# Mutating a minibinder against the ascorbate-specific PTS system EIIA component

The target was the bacterial ascorbate-specific PTS system EIIA component.

Target sequence: MSGIISYLKENKTVLLQQQAASWQDAVKLGTDMLVEKGDIEPSYFESIIEKSREMGLYFILGPGMAMPHARPEDGVNSNSFALVTLKDPINFGDADNDPIDLLVTFAVKDAKFQNEVAIVQIVTLLDEEDLVERLRKATKWSDIESILNDLEGLIENE

Starting binder: MELLMRALIGGGPPRLSPKNYRRFARRVEELAADPDLTPEEVAAEAQEFQEELLREDEEEARRRR

In silico complex, binder last:
């Protein structure tokens, strides 16, 4: 199985109930895990910041939820995903959706995989109120594994 | 569907010109409003249009060199 479920189960790139002083620090929590795995270059994070300055916070999806990402050519070595939840939600500067406490980072090697696989899977997760509530309350890996198993069932039925 | 629309629009801009980004966003909104399309169909159609717009931008850039 390709995509967010298999990557997270294998790599456990998950940081739960974190604290961050700024939205940039919150985003960096996710990208640093992927840099450590060798799946992205440090420049990927810088690209997210730069694009946000040019376009605004393009990766804010809805109340409390963000999906940090940049382009495949911005230093992606392998398709990769990270999950970060914040104990204390922080303001990114999006009045309709602040404060943010749930960040799903992706880095993918091509736009087709991005649009047809990665985004669809992430949205399937984030559109499920039960799964989002469980994500926000999660404190340990077994909580995440249970959520990922349920997500796998939803994806296979679709 | 609104979440998918937002995610696709946010995912599309890195290489598109401002003009073509607006066209892409409008197209995704139209696809998301179509009751006959599944999320997977919306994503596939958006991807196809994004590729078309990227080709337009690359061709335009080439002509200006």
């Amino acid at each position: 199985m390709s995509g967010i479920i298999s990557y997270l189960k294998e790599n456990k790139t998950v940081l739960l109930q974190q604290q961050a002083a700024s939205w940039q620090d919150a985003v960096k929590l996710g990208t640093d895990m992927l840099v450590e795995k060798g799946d992205i270059e440090p420049s990927y994070f810088e690209s997210i910041i730069e694009k946000s300055r040019e376009m605004g916070l393009y990766f804010i999806l809805g109340p409390g939820m963000a999906m940090p990402h940049a382009r495949p050519e911005d230093g992606v070595n392998s398709n990769s995903f990270a999950l970060v939840t914040l104990k204390d939600p922080i303001n990114f500067g999006d009045a309709d959706n602040d404060p943010i406490d749930l960040l799903v980072t992706f880095a993918v090697k091509d736009a087709k995989f991005q649009n047809e696989v990665a985004i669809v899977q992430i949205v399937t997760l984030l559109d499920e109120e039960d799964l989002v509530e469980r994500l926000r309350k999660a404190t340990k890996w077994s909580d995440i594994e249970s959520i990922l198993n349920d997500l796998e069932g939803l994806i296979e039925n679709e | 569907m609104e979440l998918l629309m937002r995610a696709l629009i946010g995912g599309g801009p890195p290489r598109l010109s401002p003009k073509n980004y607006r066209r892409f966003a409008r197209r995704v909104e139209e696809l998301a409003a179509d009751p006959d399309l599944t999320p997977e169909e919306v994503a596939a159609e958006a991807q196809e249009f994004q590729e078309e717009l990227l080709r337009e931008d690359e061709e335009e850039a080439r002509r200006r060199r």

All structures and outcomes here were computed, not measured.

## 1. Leu8 to Phe, Ala44 to Met

Binder Leu8, in helix 1, rested against target Asn115 and Ile119, while Ala44, in helix 3, grazed target Glu116. Under these mutations, predicted affinity went down, and the starting design remained the running best. The variant could not be placed reliably on the target. Either larger side chain might have crowded the interface.

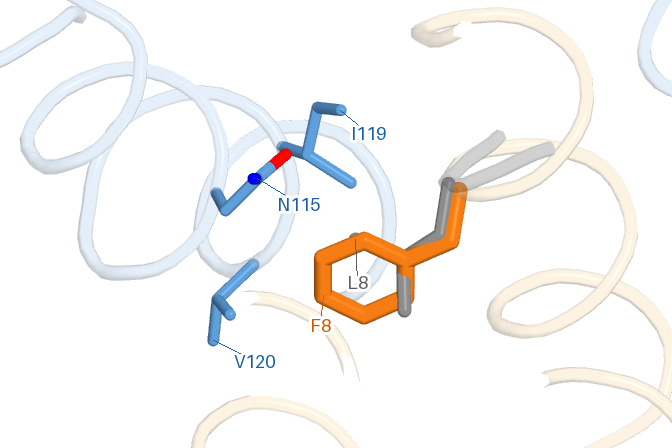
Leu8 to Phe beside target Asn115, Ile119 and Val120, with the old side chain gray, the new one orange and target residues blue. Only one of the repeated predictions is pictured each time, with dashes for its possible hydrogen bonds; the discussion ignores those that don't recur across predictions.

## 2. Ala7 to Leu, Arg15 to Tyr

In binder helix 1, Ala7 lightly touched target Leu61, Met67, Ile119 and Val123, while Arg15 lay against target Arg71 and formed a salt bridge with Glu73. The pair seemed to hurt predicted binding badly and was dropped. No dependable binding geometry emerged. Crowding at position 7 or the loss of the salt bridge could have contributed.

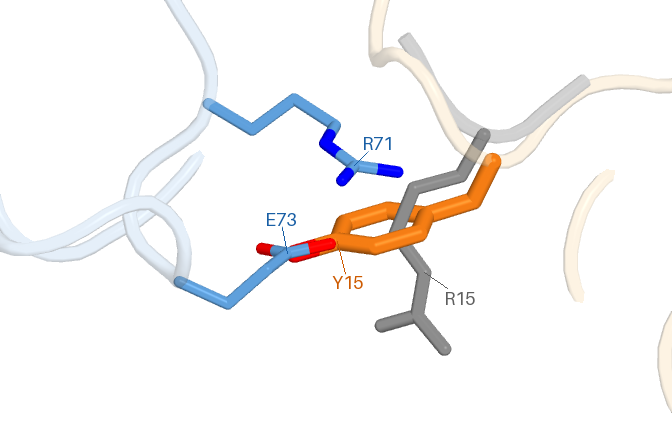
Arg15 to Tyr, overlaid on the earlier design's pose, with target Arg71 and Glu73.

## 3. Leu8 to Phe

This variant changed only the binder leucine touching target Asn115 and Ile119. The predicted effect on affinity was detrimental, so Leu8 stayed. The placement was again uncertain, but a rigid aromatic ring probably fitted this spot less well than a branched aliphatic chain.

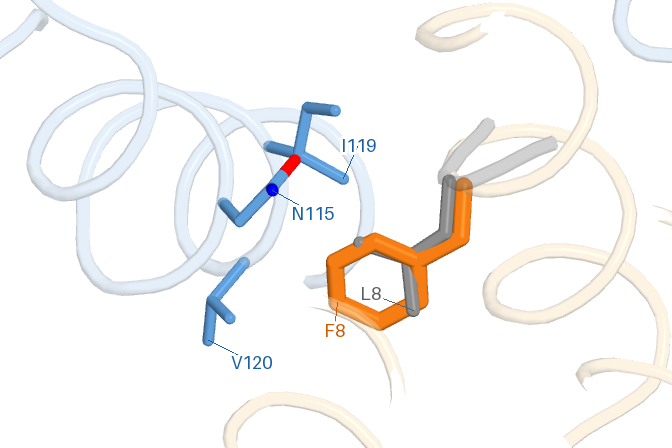
Leu8 to Phe with target Asn115, Ile119 and Val120.

## 4. Leu4 to Val, Gly10 to Asp

In binder helix 1, Leu4 touched target Val123, and the Gly10 backbone hydrogen-bonded to target His69. For this binder, the pair greatly hindered modelled binding and was discarded. There was no trustworthy complex to inspect. Adding a charged side chain where the backbone approached the target was a plausible cause, though neither mutation was isolated.

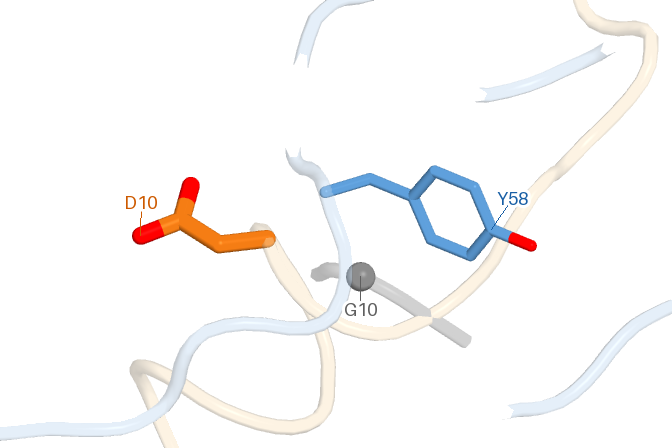
Gly10 to Asp near target Tyr58.

## 5. Pro39 to Lys, Gln47 to Asn

In binder helix 3, Pro39 had no consistent target contact, while Gln47 touched target Lys112 and Glu116 and hydrogen-bonded to Asn115. Under these mutations, predicted affinity went up, and the variant became the running best.

Asn47 packed against all three target residues and hydrogen-bonded to both Asn115 and Glu116. Lys39 brushed target Val120, Val123, Thr124 and Asp127. The shorter amide may have suited the polar patch, and lysine may have complemented Asp127, but the credit could not be divided.

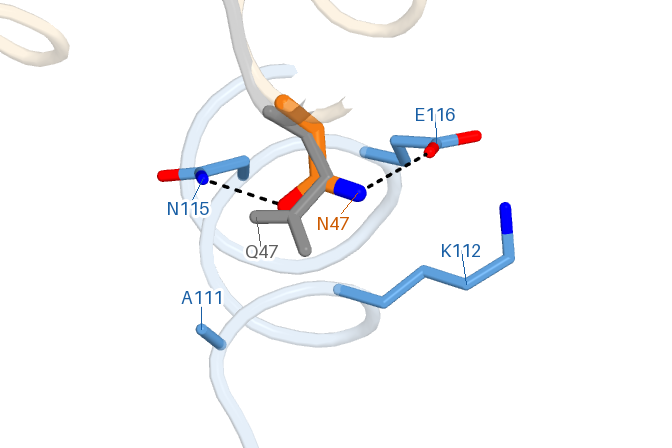
Gln47 to Asn with target Ala111, Lys112, Asn115 and Glu116.

## 6. Leu4 to Tyr

Binder Leu4 leaned on target Val123. Tyrosine seemed to hurt computed binding severely, so leucine was kept.

Tyr4 reached target Ile119, Val120 and Val123 and hydrogen-bonded to the Asn115 backbone. Binder Pro14 and Pro18 also gained contacts, but Leu3 lost target Met65, Asn47 lost target Lys112, and Gln50 lost its hydrogen bond to target Asn115. The bulky ring probably shifted the binder at the expense of existing interactions.

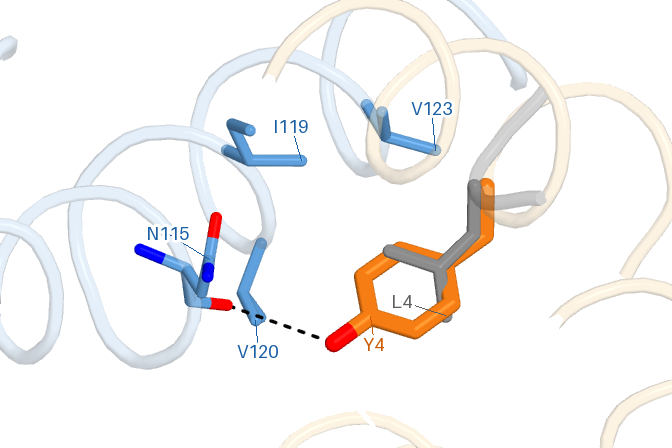
Leu4 to Tyr with target Asn115, Ile119, Val120 and Val123.

## 7. Leu8 to Asn

This mutation put a polar amide where binder Leu8 met target Asn115 and Ile119. The expected effect on affinity was strongly detrimental, and the running best stood. No reliable pose was found, but asparagine was likely a poor cover for hydrophobic Ile119.

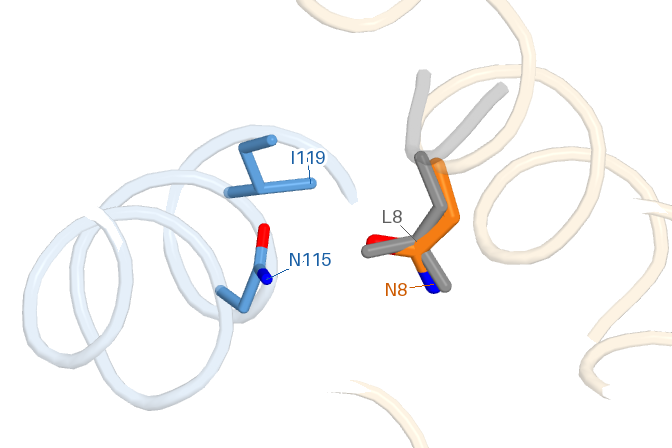
Leu8 to Asn with target Asn115 and Ile119.

## 8. Pro13 to Ala

Binder Pro13, late in helix 1, sat against target Met55. For this binder, alanine helped predicted binding greatly and joined the running best.

Ala13 touched target Tyr58 instead, and neighboring binder Pro14 gained contacts with target Tyr58, His69 and Ala70. Removing one of two consecutive prolines may have let this stretch of backbone settle more closely onto the target.

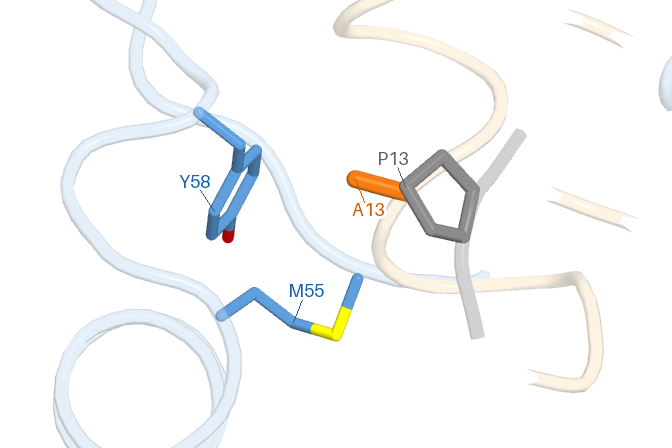
Pro13 to Ala with target Met55 and Tyr58.

## 9. Pro14 to Ile

Binder Pro14 contacted target Lys51, Tyr58, His69 and Ala70. Under isoleucine, predicted affinity held steady, and proline stayed.

Ile14 traded target His69 for Arg71. Binder Ala7 and Arg15 gained contacts, while Gly10 and Gly11 lost their backbone hydrogen bonds and Ala13 left target Tyr58. The gains and losses apparently cancelled.

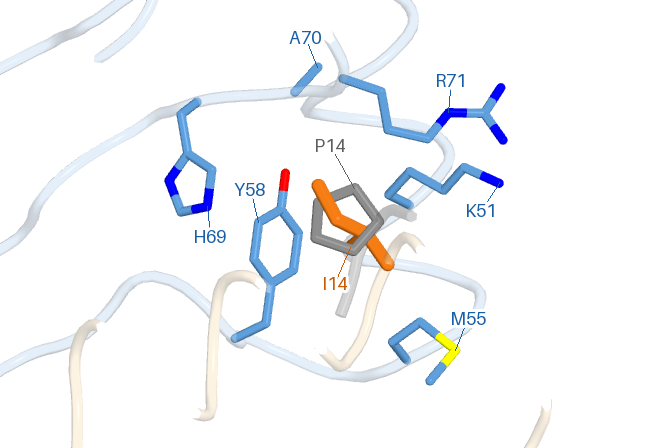
Pro14 to Ile with target Lys51, Met55, Tyr58, His69, Ala70 and Arg71.

## 10. Tyr21 to Arg, Ala44 to Gly

Binder Tyr21, in helix 2, rested on target Met55, and Ala44 skimmed target Glu116. The pair seemed binding-neutral in the prediction and was not adopted.

Both new residues kept those contacts, and binder Arg15 picked up target Arg71. Arginine's aliphatic stem could plausibly stand in for the ring against methionine.

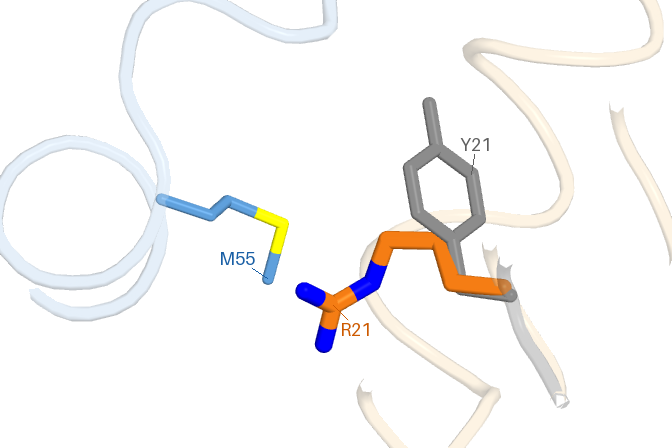
Tyr21 to Arg with target Met55.

## 11. Leu4 to Met, Asn47 to Thr

Binder Leu4 touched target Val123, while Asn47 packed against and hydrogen-bonded to target Lys112 (through that residue's backbone), Asn115 and Glu116. No real effect on affinity was predicted, and neither mutation was kept.

Met4 spread over target Ile119, Val120 and Val123. Thr47 packed less extensively but still hydrogen-bonded to Asn115 and Glu116. Methionine's flexibility and threonine's hydroxyl probably made them acceptable substitutes.

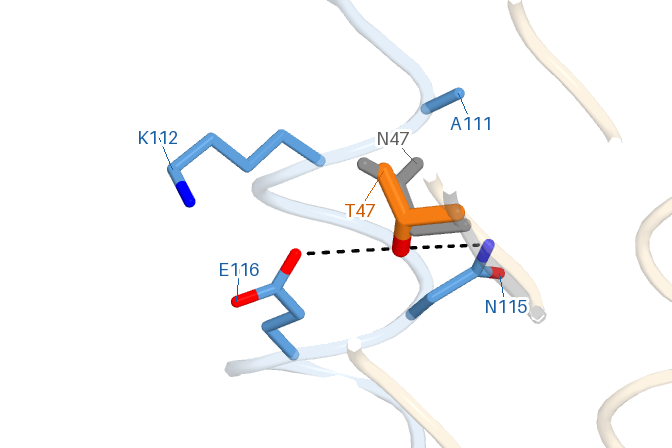
Asn47 to Thr with target Ala111, Lys112, Asn115 and Glu116.

## 12. Tyr21 to Lys

Binder Tyr21 lay against target Met55. For this binder, lysine was computed to be binding-neutral, so tyrosine remained.

Lys21 only grazed Met55, and binder Pro14 lost target Ala70. Close packing on Met55 apparently contributed little.

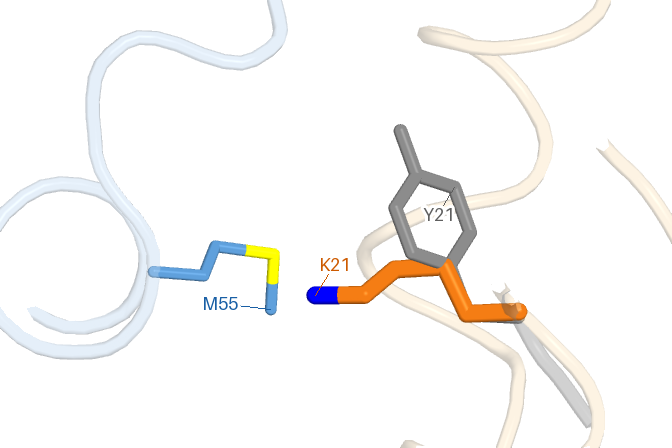
Tyr21 to Lys with target Met55.

## 13. Arg15 to Tyr

In the running best, binder Arg15 touched target Pro72 and Ala111, without its original salt bridge. Under tyrosine, predicted affinity went up, giving a new running best.

Tyr15 kept both contacts and added target Arg71, although binder Asn47 lost its hydrogen bonds to target Lys112 and Glu116. A neutral ring probably suited the neighborhood of Arg71 better than another positive charge. This cast suspicion on Ala7 to Leu in variant 2, though the binder had changed since then.

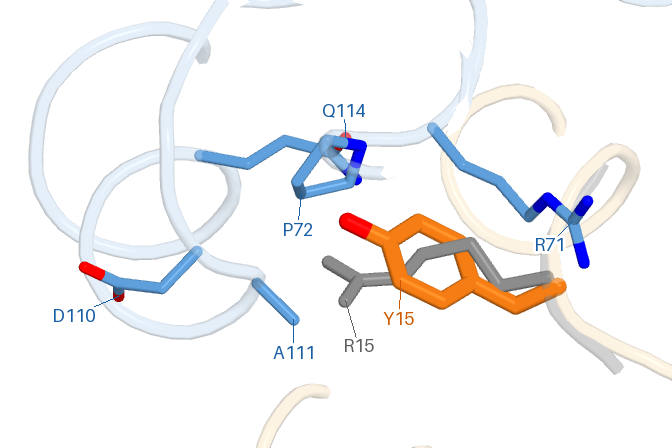
Arg15 to Tyr with target Arg71, Pro72, Asp110, Ala111 and Gln114.

## 14. Ala7 to Met, Ala43 to Ile

Both binder alanines made only glancing contacts: Ala7 with target Leu61, Met67, Ile119 and Val123, and Ala43, in helix 3, with target Asn115, Glu116 and Val120. The modelled effect on affinity was strongly detrimental, and both alanines stayed.

Met7 pressed against the same hydrophobic patch plus target Ile122, and Ile43 against Asn115 and Glu116. However, binder Leu3 lost target Leu61 and Met65, and Leu8 lost target Ile119. Extra bulk at either site may have lifted these leucines away.

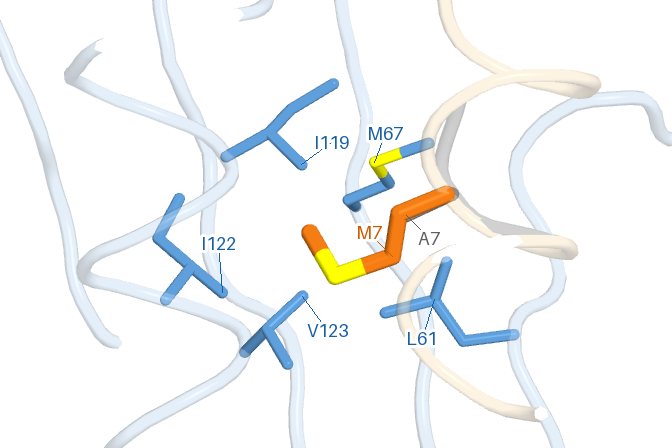
Ala7 to Met with target Leu61, Met67, Ile119, Ile122 and Val123.

## 15. Phe49 to Asn

Binder Phe49, in helix 3, made no lasting contact with the target. Asparagine seemed neutral for predicted binding and was not carried forward. It made no lasting contact either, which likely explained the result.

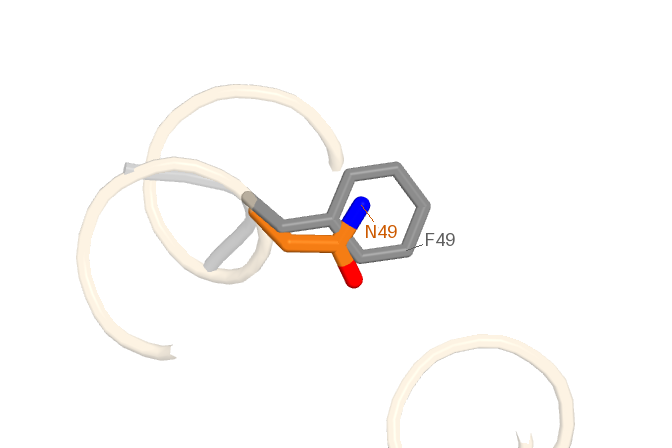
Phe49 to Asn, with no target residue near enough to draw.

## 16. Leu4 to Ala

This mutation trimmed the binder leucine resting on target Val123. For this binder, it was predicted to be binding-neutral, and the running best was unchanged.

Ala4 scarcely reached Val123, while binder Lys39 and Glu40 gained contact with target Val120. Either the leucine contributed little or helix 3 compensated.

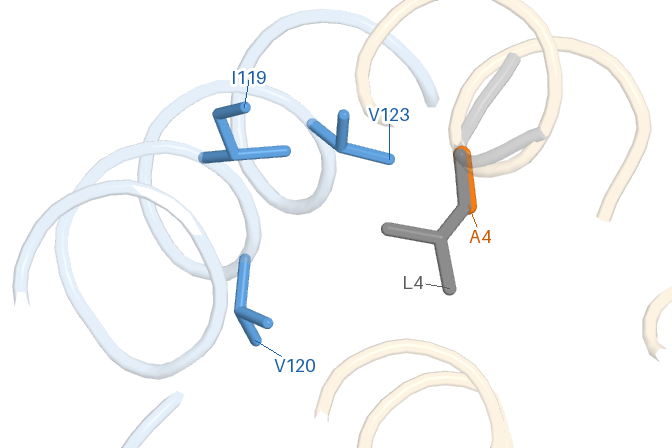
Leu4 to Ala with target Ile119, Val120 and Val123.

## 17. Tyr15 to Trp, Tyr21 to Val

Binder Tyr15 contacted target Arg71, Pro72 and Ala111, and Tyr21 contacted target Met55. Under these mutations, expected affinity held steady, so both tyrosines stayed.

Trp15 added target Asp110 and Gln114, hydrogen-bonding to the latter, while Val21 hardly reached Met55. Binder Gly11 and Asn47 gained hydrogen bonds, but Pro14 lost target His69, Ala70 and Arg71, which may have offset the gains.

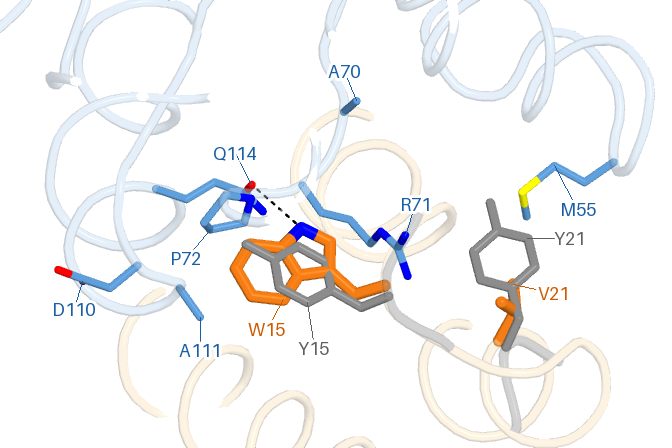
Tyr15 to Trp and Tyr21 to Val with target Met55, Ala70, Arg71, Pro72, Asp110, Ala111 and Gln114.

## What this target wants from a binder

The overall best was variant 13, carrying Pro13 to Ala, Arg15 to Tyr, Pro39 to Lys and Gln47 to Asn. Its interface was modelled with confidence, and its predicted binding was far better than the starting design's.

Final binder: MELLMRALIGGGAPYLSPKNYRRFARRVEELAADPDLTKEEVAAEANEFQEELLREDEEEARRRR

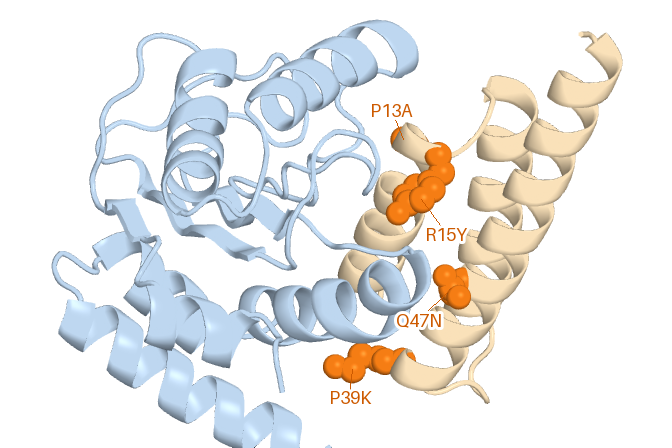
The final complex, with the target pale blue, the binder pale orange and side chains that differ from the start as orange spheres.

The predictions favored an interface carried mainly by binder helix 1. Leu3, never mutated, covered target Leu61, Met65, Val123, Leu126 and Asp127. Position 8 preferred leucine against target Asn115 and Ile119, and the Gly10 and Gly11 backbones hydrogen-bonded to target His69 and Gln114. Alanine was favored over proline at position 13, beside target Tyr58, as was an aromatic ring at position 15, against target Arg71, Pro72 and Ala111. In helix 3, a short polar residue at position 47 joined Gln50 in bonding to target Asn115, although the gain with Asn47 was seen only alongside Lys39. Binder positions 14, 21 and 49 tolerated the substitutions tried.

The predictions disfavored phenylalanine or asparagine at binder position 8 and tyrosine at the otherwise tolerant position 4. Aspartate at position 10 and larger residues at positions 7 and 43 also looked risky, though each was tested only in a pair. Added bulk was best avoided wherever its new contacts came at the cost of the packing by Leu3 and Leu8.